Client: The target is uridine/cytidine kinase from a Myxococcales bacterium: MLVVGLAGGTASGKTTVVGSIRDALGPEQVAVMALDHYYRDLSALPLNERKNYNFDHPDAFDLPLILRDLERLKSGHVIERPVYSFALSVRTDETVRIEPAPVVMVEGILALAHPELLEHYDLRIFVESANDLRLIRRLQRDVAERGRSLEETTERYLRWVRPMHQAFVEPSKAAADIVLQNYRSPERAIRLLVKALGA

The starting minibinder is: QKTYDEAVIAALKIKIDNPKARFSLRLYANPNGEATLQIKNEDGEEFIIDITQVDDEVEVKIYKTGDDEELKELLEELMEELEDD

Predicted complex (target, then binder):
């Protein structure tokens, strides 16, 4: 079993890279742990505190659960990955069944920012993209797909996303084994990774 | 027959096969089909490998900034993989 950590800023293309690798190798060959579903369960907090919570800080993630699920996959066990509601800022009662695979990809903005996770990775990838492109893609996604206003998305970006990216996400690139530049067209780099992982 | 893609794949496989090795790889892709592979150890010593394709031939240029013996051995392994063409 090969464990791959894959990070990058919000809307950097990391989900596309992971999806392309999974599609090329086959869905049975790659298990994906998407860390944006592993936020701490905030259901005990009042709604106003949940709405103002800093989801871009490393402390926002349920690291013990992430480590437990990763160890279970590495031991050949099925996991029940949590499903997080971004609209309500809570962990739902739903889970997603993830079966072990020859490749396990741990994907998230802070996948390389937790020292405890770094020890589990055989390969560490950082997807790099231009800040202006990531901002544009983030705004389009949040407005079009997540039901957020432009004002809300912009306020959250300036208040939390950008400062936390500078403090934690960007510095975590130093831990990467591979930096994939997704400024224009990453398809060749993806094809090369697929061939290296599939051989 | 070594191609540009085979050279990059060989370098990536060396890292995948040596997950405890203390070096990092940086792959830069561009629209001209060129790639730059940077190999860097934990002490900041690095080799920069420019891989270009001219017509049907692959050119590999290696630049060295340090004396890391483990990294030298990995580069020699890469070059041996490429010599099979």
């Amino acid at each position: 079993m090969l464990v791959v950590g894959l990070a990058g800023g919000t809307a950097s293309g990391k989900t596309t890279v992971v999806g392309s690798i999974r599609d090329a190798l086959g869905p049975e060959q790659v298990a994906v742990m998407a860390l944006d579903h592993y936020y701490r369960d905030l259901s005990a907090l009042p709604l106003n505190e949940r709405k103002n919570y800093n989801f871009d800080h490393p402390d926002a993630f349920d690291l013990p659960l992430i480590l437990r699920d990763l160890e279970r996959l590495k031991s050949g066990h099925v996991i029940e990955r949590p499903v997080y509601s971004f609209a309500l800022s809570v962990r739902t009662d739903e889970t997603v069944r993830i079966e072990p695979a020859p490749v396990v990809m741990v994907e998230g903005i802070l996948a390389l920012a937790h020292p405890e996770l770094l020890e589990h990775y055989d390969l560490r990838i950082f997807v790099e993209s231009a800040n202006d492109l990531r901002l544009i893609r983030r705004l389009q996604r949040d407005v079009a797909e997540r039901g957020r206003s432009l004002e809300e998305t912009t306020e959250r970006y300036l208040r939390w996303v950008r400062p936390m990216h500078q403090a934690f996400v960007e510095p975590s690139k130093a831990a990467a084994d591979i930096v994939l530049q997704n400024y224009r067209s990453p398809e060749r780099a993806i094809r090369l990774l697929v061939k290296a992982l599939g051989a | 027959q070594k191609t540009y893609d085979e050279a990059v794949i060989a370098a990536l496989k060396i890292k995948i096969d040596n997950p405890k090795a203390r070096f990092s790889l940086r792959l830069y892709a561009n629209p001209n089909g060129e790639a730059t592979l940077q190999i860097k150890n934990e002490d900041g010593e690095e080799f920069i490998i420019d891989i270009t394709q001219v017509d049907d031939e692959v050119e590999v240029k290696i630049y060295k900034t340090g004396d890391d013996e483990e990294l030298k051995e990995l580069l020699e392994e890469l070059m041996e993989e490429l010599e099979d063409d």

Consultant: Binding verdicts here rest on predicted structures, so structures and outcomes alike are computed, not measured.

Client: In the binder's first helix, K13 rests against target A196 and A199, while loop residue P19 meets target D122. Would K13D+P19K make the binder better?

Consultant: Probably not; it looks worse, with no reliable placement on the target. Aspartate may be too short to replace lysine's hydrocarbon stem, or losing proline may loosen the loop.

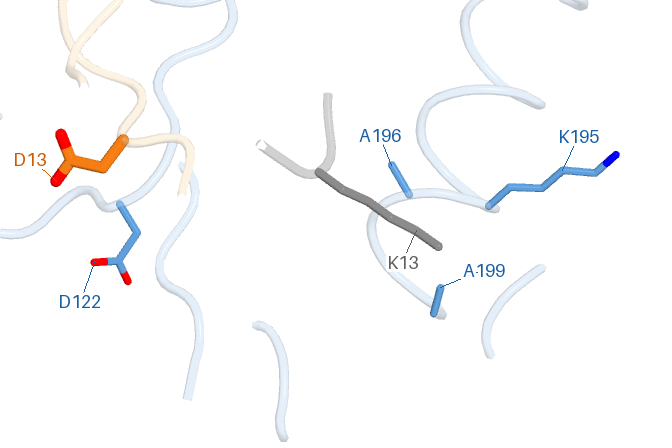
K13D laid onto the baseline pose near target D122, K195, A196 and A199, with the old side chain gray, the new one orange and target residues blue. Each close-up shows one of several predicted models, with close polar atoms joined by dashes; the text counts only contacts that most of the models share.

Client: Binder E83, in a loop, has no lasting target contact. How does K13D+P19K+E83A compare with the baseline?

Consultant: It probably underperforms, again without a settled pose. Removing that charge evidently doesn't rescue the other two mutations.

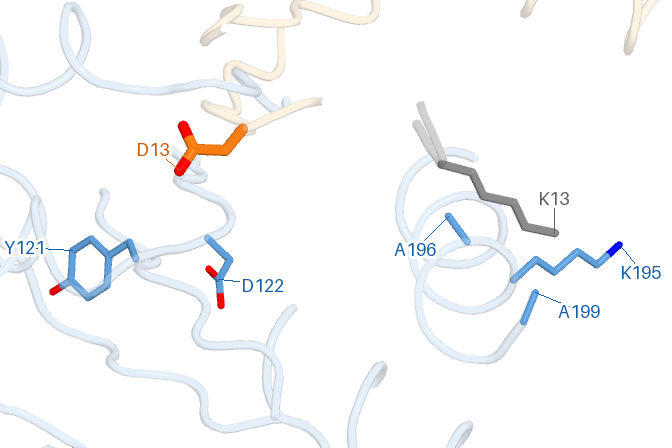
K13D overlaid on the baseline pose near target D122, K195, A196 and A199.

Client: On the binder's first strand, L25 grazes target D177 and Y28 makes no consistent contact. Is L25K+Y28Q worse at binding?

Consultant: Yes, it's predicted to be worse, and its placement is uncertain. Lysine might seem suited to D177, but losing two largely hydrophobic side chains could unsettle the strand.

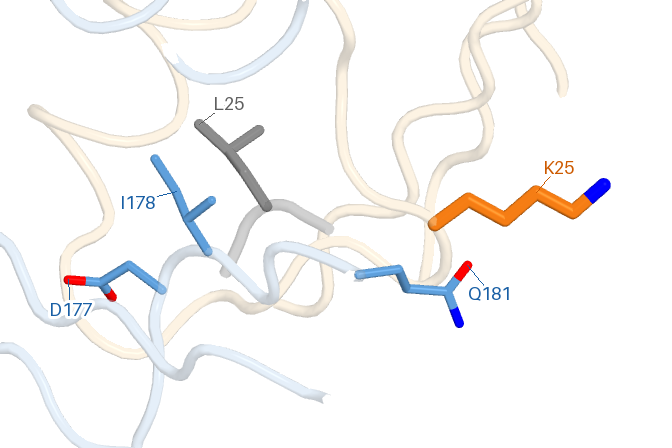
L25K overlaid on the baseline pose near target D177, I178 and Q181.

Client: Binder L12, in the first helix, nestles against target I178, L193 and A196; Q53, on the third strand, has no regular partner. Could L12A+Q53A give a tighter hold?

Consultant: No, expect a looser hold, with no clear docking position. Alanine probably leaves a gap in that hydrophobic patch, though Q53A may contribute.

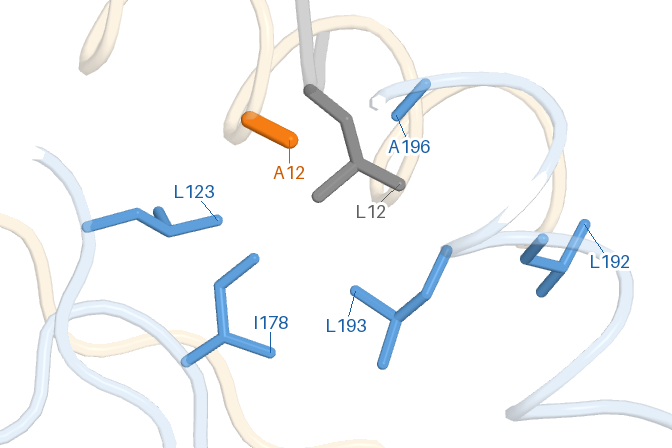
L12A with target I178, L192, L193 and A196.

Client: Binder I9 touches target L192, K195 and A196, K15 forms a salt bridge with target D177, and loop residue P31 has no stable contact. Should I9L+K15A+P31R bind worse than the baseline?

Consultant: Yes, worse in the prediction, which finds no dependable pose. Alanine cannot keep the salt bridge, a plausible cost, but the three mutations can't be separated.

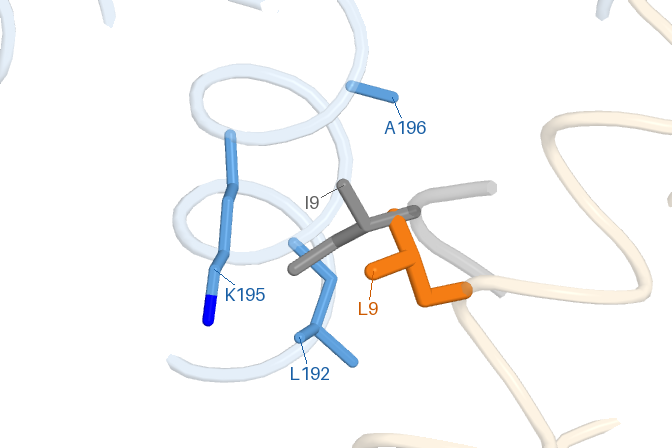
I9L with target L192, K195 and A196.

Client: Next to I9, binder V8 leans on target L192, while L27 on the first strand brushes target V179. Would you keep V8Y+I9Q+L27T or drop it?

Consultant: Drop it; predicted binding suffers and the pose is unresolved. A bulky ring and a polar amide may both fit poorly against L192.

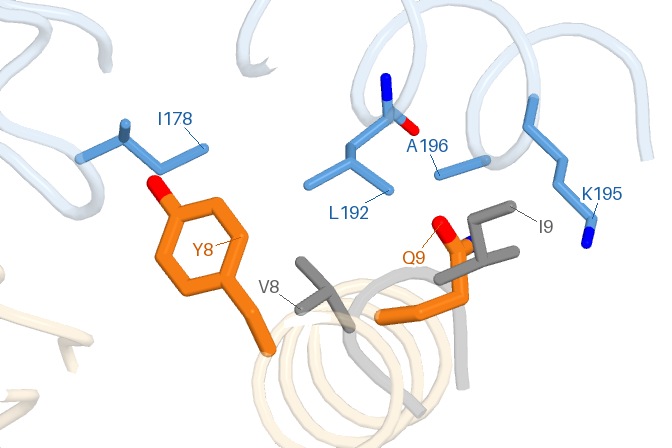
V8Y and I9Q with target I178, L192, K195 and A196.

Client: In the binder's first helix, D5 pairs with target R188 and touches L192. I9 lies against target L192, K195 and A196, and L25 only skims D177. Would D5E+I9V+L25Y improve the binder?

Consultant: Probably, yes, and by a lot. This mutant becomes the baseline. The pose shifts, and E5 forms salt bridges with target R188, R191 and K195, presumably helped by glutamate's longer reach. V9 keeps isoleucine's partners, and Y25 settles against D177. Binder L27 gains a backbone hydrogen bond to target D177, Y28 meets target V179, and K15 meets target L123. No single mutation can claim the credit.

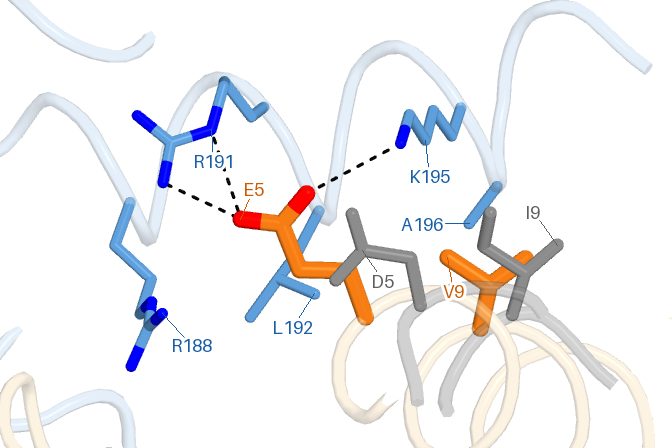
D5E and I9V with target R188, R191, L192, K195 and A196.

Client: Binder L12 now contacts target I178, L192 and A196, and Y25 lies against D177. Binder P31 touches target Q181 and hydrogen-bonds through its backbone to R188. Evaluate L12M+Y25D+P31N against the baseline.

Consultant: It probably underperforms badly, and no trustworthy pose emerges. D25 would put a negative charge beside target D177, while methionine and asparagine may be too flexible to preserve the fit.

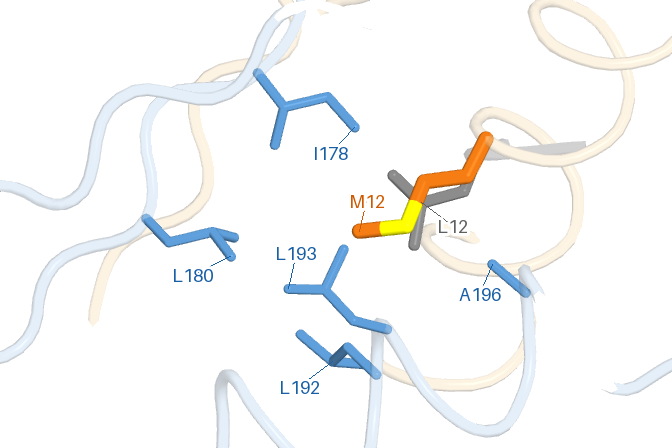
L12M with target I178, L192, L193 and A196.

Client: Binder Y4, in the first helix, rests on target R188, to which Q53 hydrogen-bonds. Binder L27 makes backbone hydrogen bonds with target D177 and V179. Is Y4Q+L27I+Q53R worse?

Consultant: Yes, far worse by prediction, with no convincing placement. R188 would lose an aromatic neighbor and face another positive charge. Isoleucine can make the same backbone bonds, so its role is unclear.

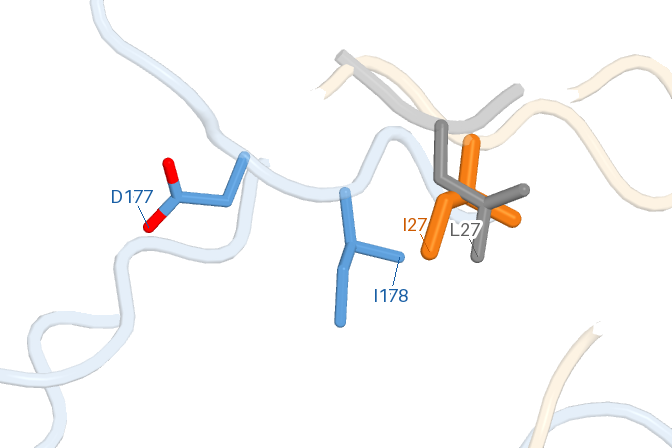
L27I with target D177 and I178.

Client: Binder I16, in the first helix, sits against target L2, L123 and A196. On the first strand, Y25 meets target D177 and N30 meets Q181. Could I16K+Y25I+N30H tighten the hold?

Consultant: No, the modelled hold is much looser and the pose indefinite. Lysine brings a charge into a hydrophobic spot, and losing the Y25 ring may add to the cost.

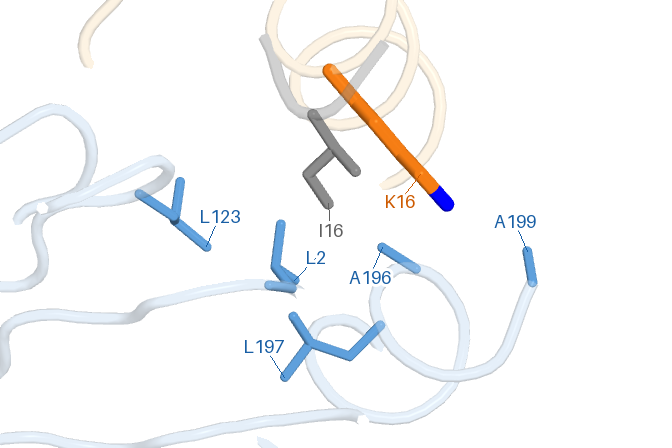
I16K with target L2, L123, A196 and L197.

Client: Binder Y4 contacts target R188, which loop residue N32 just reaches. Binder K15 touches target L123 and pairs with D177. We're deciding what to keep, so should Y4R+K15R+N32M bind worse?

Consultant: Yes, it's expected to bind far worse, and it doesn't dock consistently. K15R preserves the charge, so repulsion between binder R4 and target R188 is the more obvious suspect, though unproven.

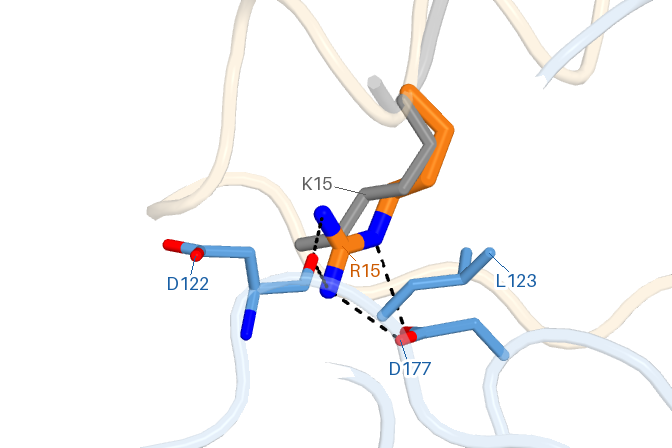
K15R with target D122, L123 and D177.

Client: Binder L12 sits among target I178, L192 and A196, P19 meets target D122, and Y28 covers target V179. Keep or drop L12W+P19E+Y28L?

Consultant: Drop it; predicted binding suffers greatly, leaving no credible pose. Tryptophan may overfill the patch, and E19 could repel D122. Alanine, methionine and tryptophan at position 12 all appear in losing mutants, hinting that leucine's shape matters, though none comes alone.

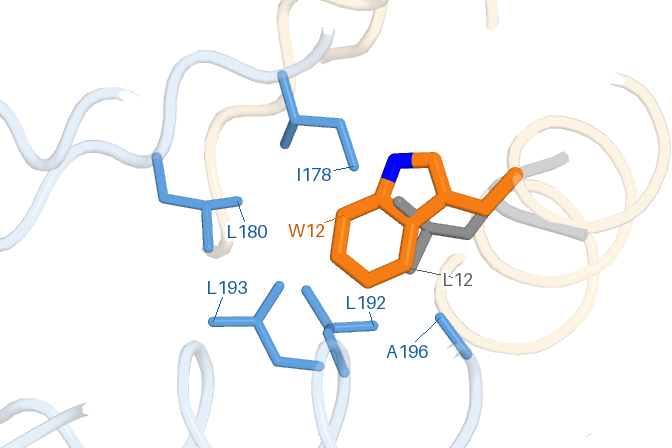
L12W with target I178, L192, L193 and A196.

Client: Binder I16 touches target L2, L123 and A196, and G33, on the second strand, makes faint contact with target R188. Would I16M+G33N be better?

Consultant: Probably not; it looks much worse. N33 hydrogen-bonds to R188, and binder R26 reaches target A174, but M16 loses L2. Binder Q53 also loses its bond to R188, K15 leaves L123, and P19 leaves D122. The losses apparently outweigh the gains.

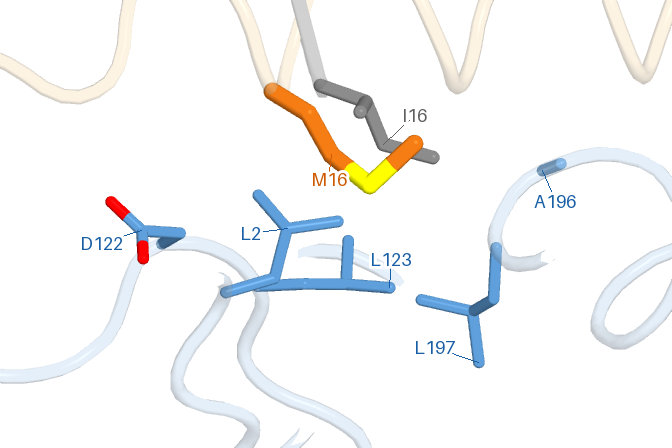
I16M with target L2, D122, L123 and A196.

Client: Binder V9 contacts target L192, K195 and A196, with G33 again at the fringe of R188. How does V9L+G33N compare?

Consultant: It probably falls far below the baseline. L9 loses L192, and although N33 bonds to R188, binder P31 and Q53 both lose their bonds to it. Both G33N mutants break the Q53 bond, suggesting that asparagine displaces existing partners, but G33N is never tested alone.

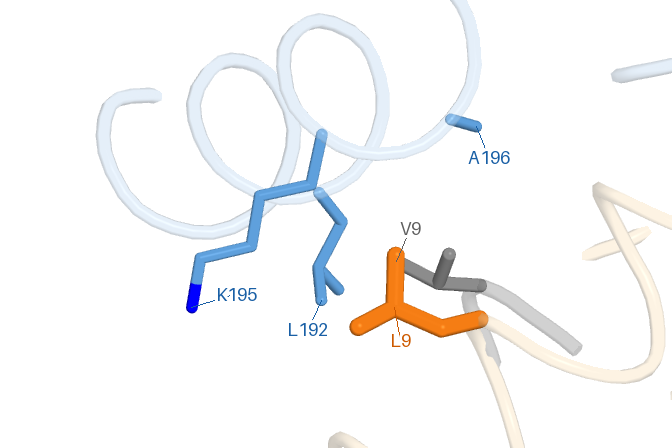
V9L with target L192, K195 and A196.

Client: Binder A29, on the first strand, makes backbone hydrogen bonds with target V179 and Q181, while N32 hardly reaches target R188. Is A29L+N32E worse?

Consultant: No, it's predicted to be better, and becomes the baseline. L29 keeps the backbone bonds and adds contact with target I178, E32 forms a salt bridge with target R184, and binder L12 regains target L193. Binder E5 and P31 lose their bonds to R188, and V9 leaves L192. Extra hydrophobic contact and the new charge pair likely more than compensate, though their shares are unknown.

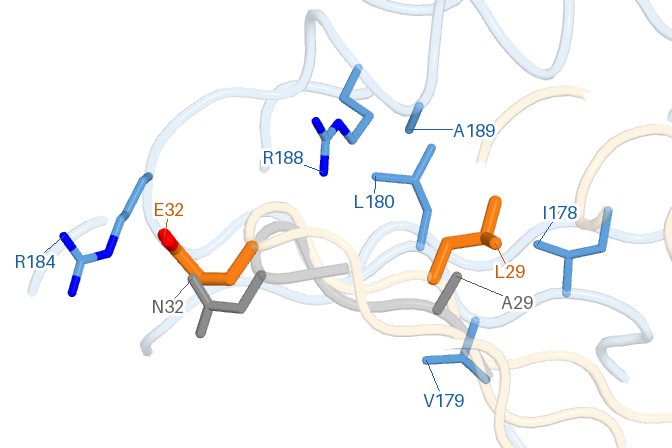
A29L and N32E with target I178, V179, R184 and R188.

Client: Which design is best overall?

Consultant: The one carrying D5E+I9V+L25Y+A29L+N32E, which has a confidently modelled interface and is predicted to bind far better than the start: QKTYEEAVVAALKIKIDNPKARFSYRLYLNPEGEATLQIKNEDGEEFIIDITQVDDEVEVKIYKTGDDEELKELLEELMEELEDD

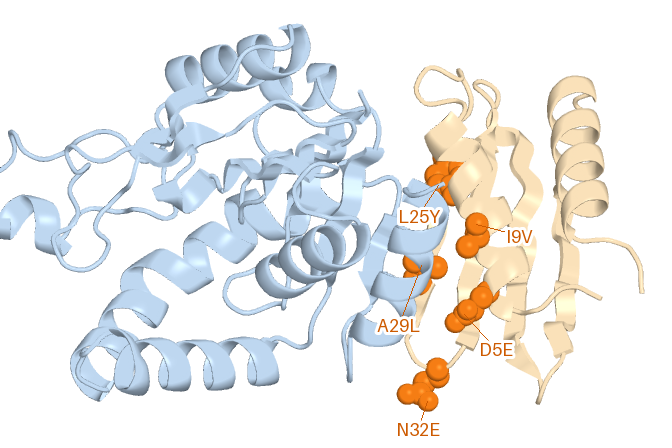
The final complex, with the target pale blue, the binder pale orange and side chains that differ from the start as orange spheres.

Client: What does this target want from a binder?

Consultant: The predictions favor a helix and a strand working together. On the helix, they favor aliphatic V8, V9, L12 and I16 against the target's hydrophobic surface of I178, L192, L193 and A196. On the strand, binder positions 27 and 29 pair their backbones with target D177, V179 and Q181, while Y25 covers D177, Y28 covers V179, and L29 reaches I178.

Around that core, they favor complementary charges: binder E5 for target R191 and K195, E32 for R184, and K15 for D177. Neutral Q53 supplies a hydrogen bond to target R188.

They disfavor resizing L12, putting a charge at 16, replacing G33 with asparagine, and placing positive residues near target R188 or negative ones near D122 and D177. Every mutant combines mutations, so these preferences for individual positions remain inferences.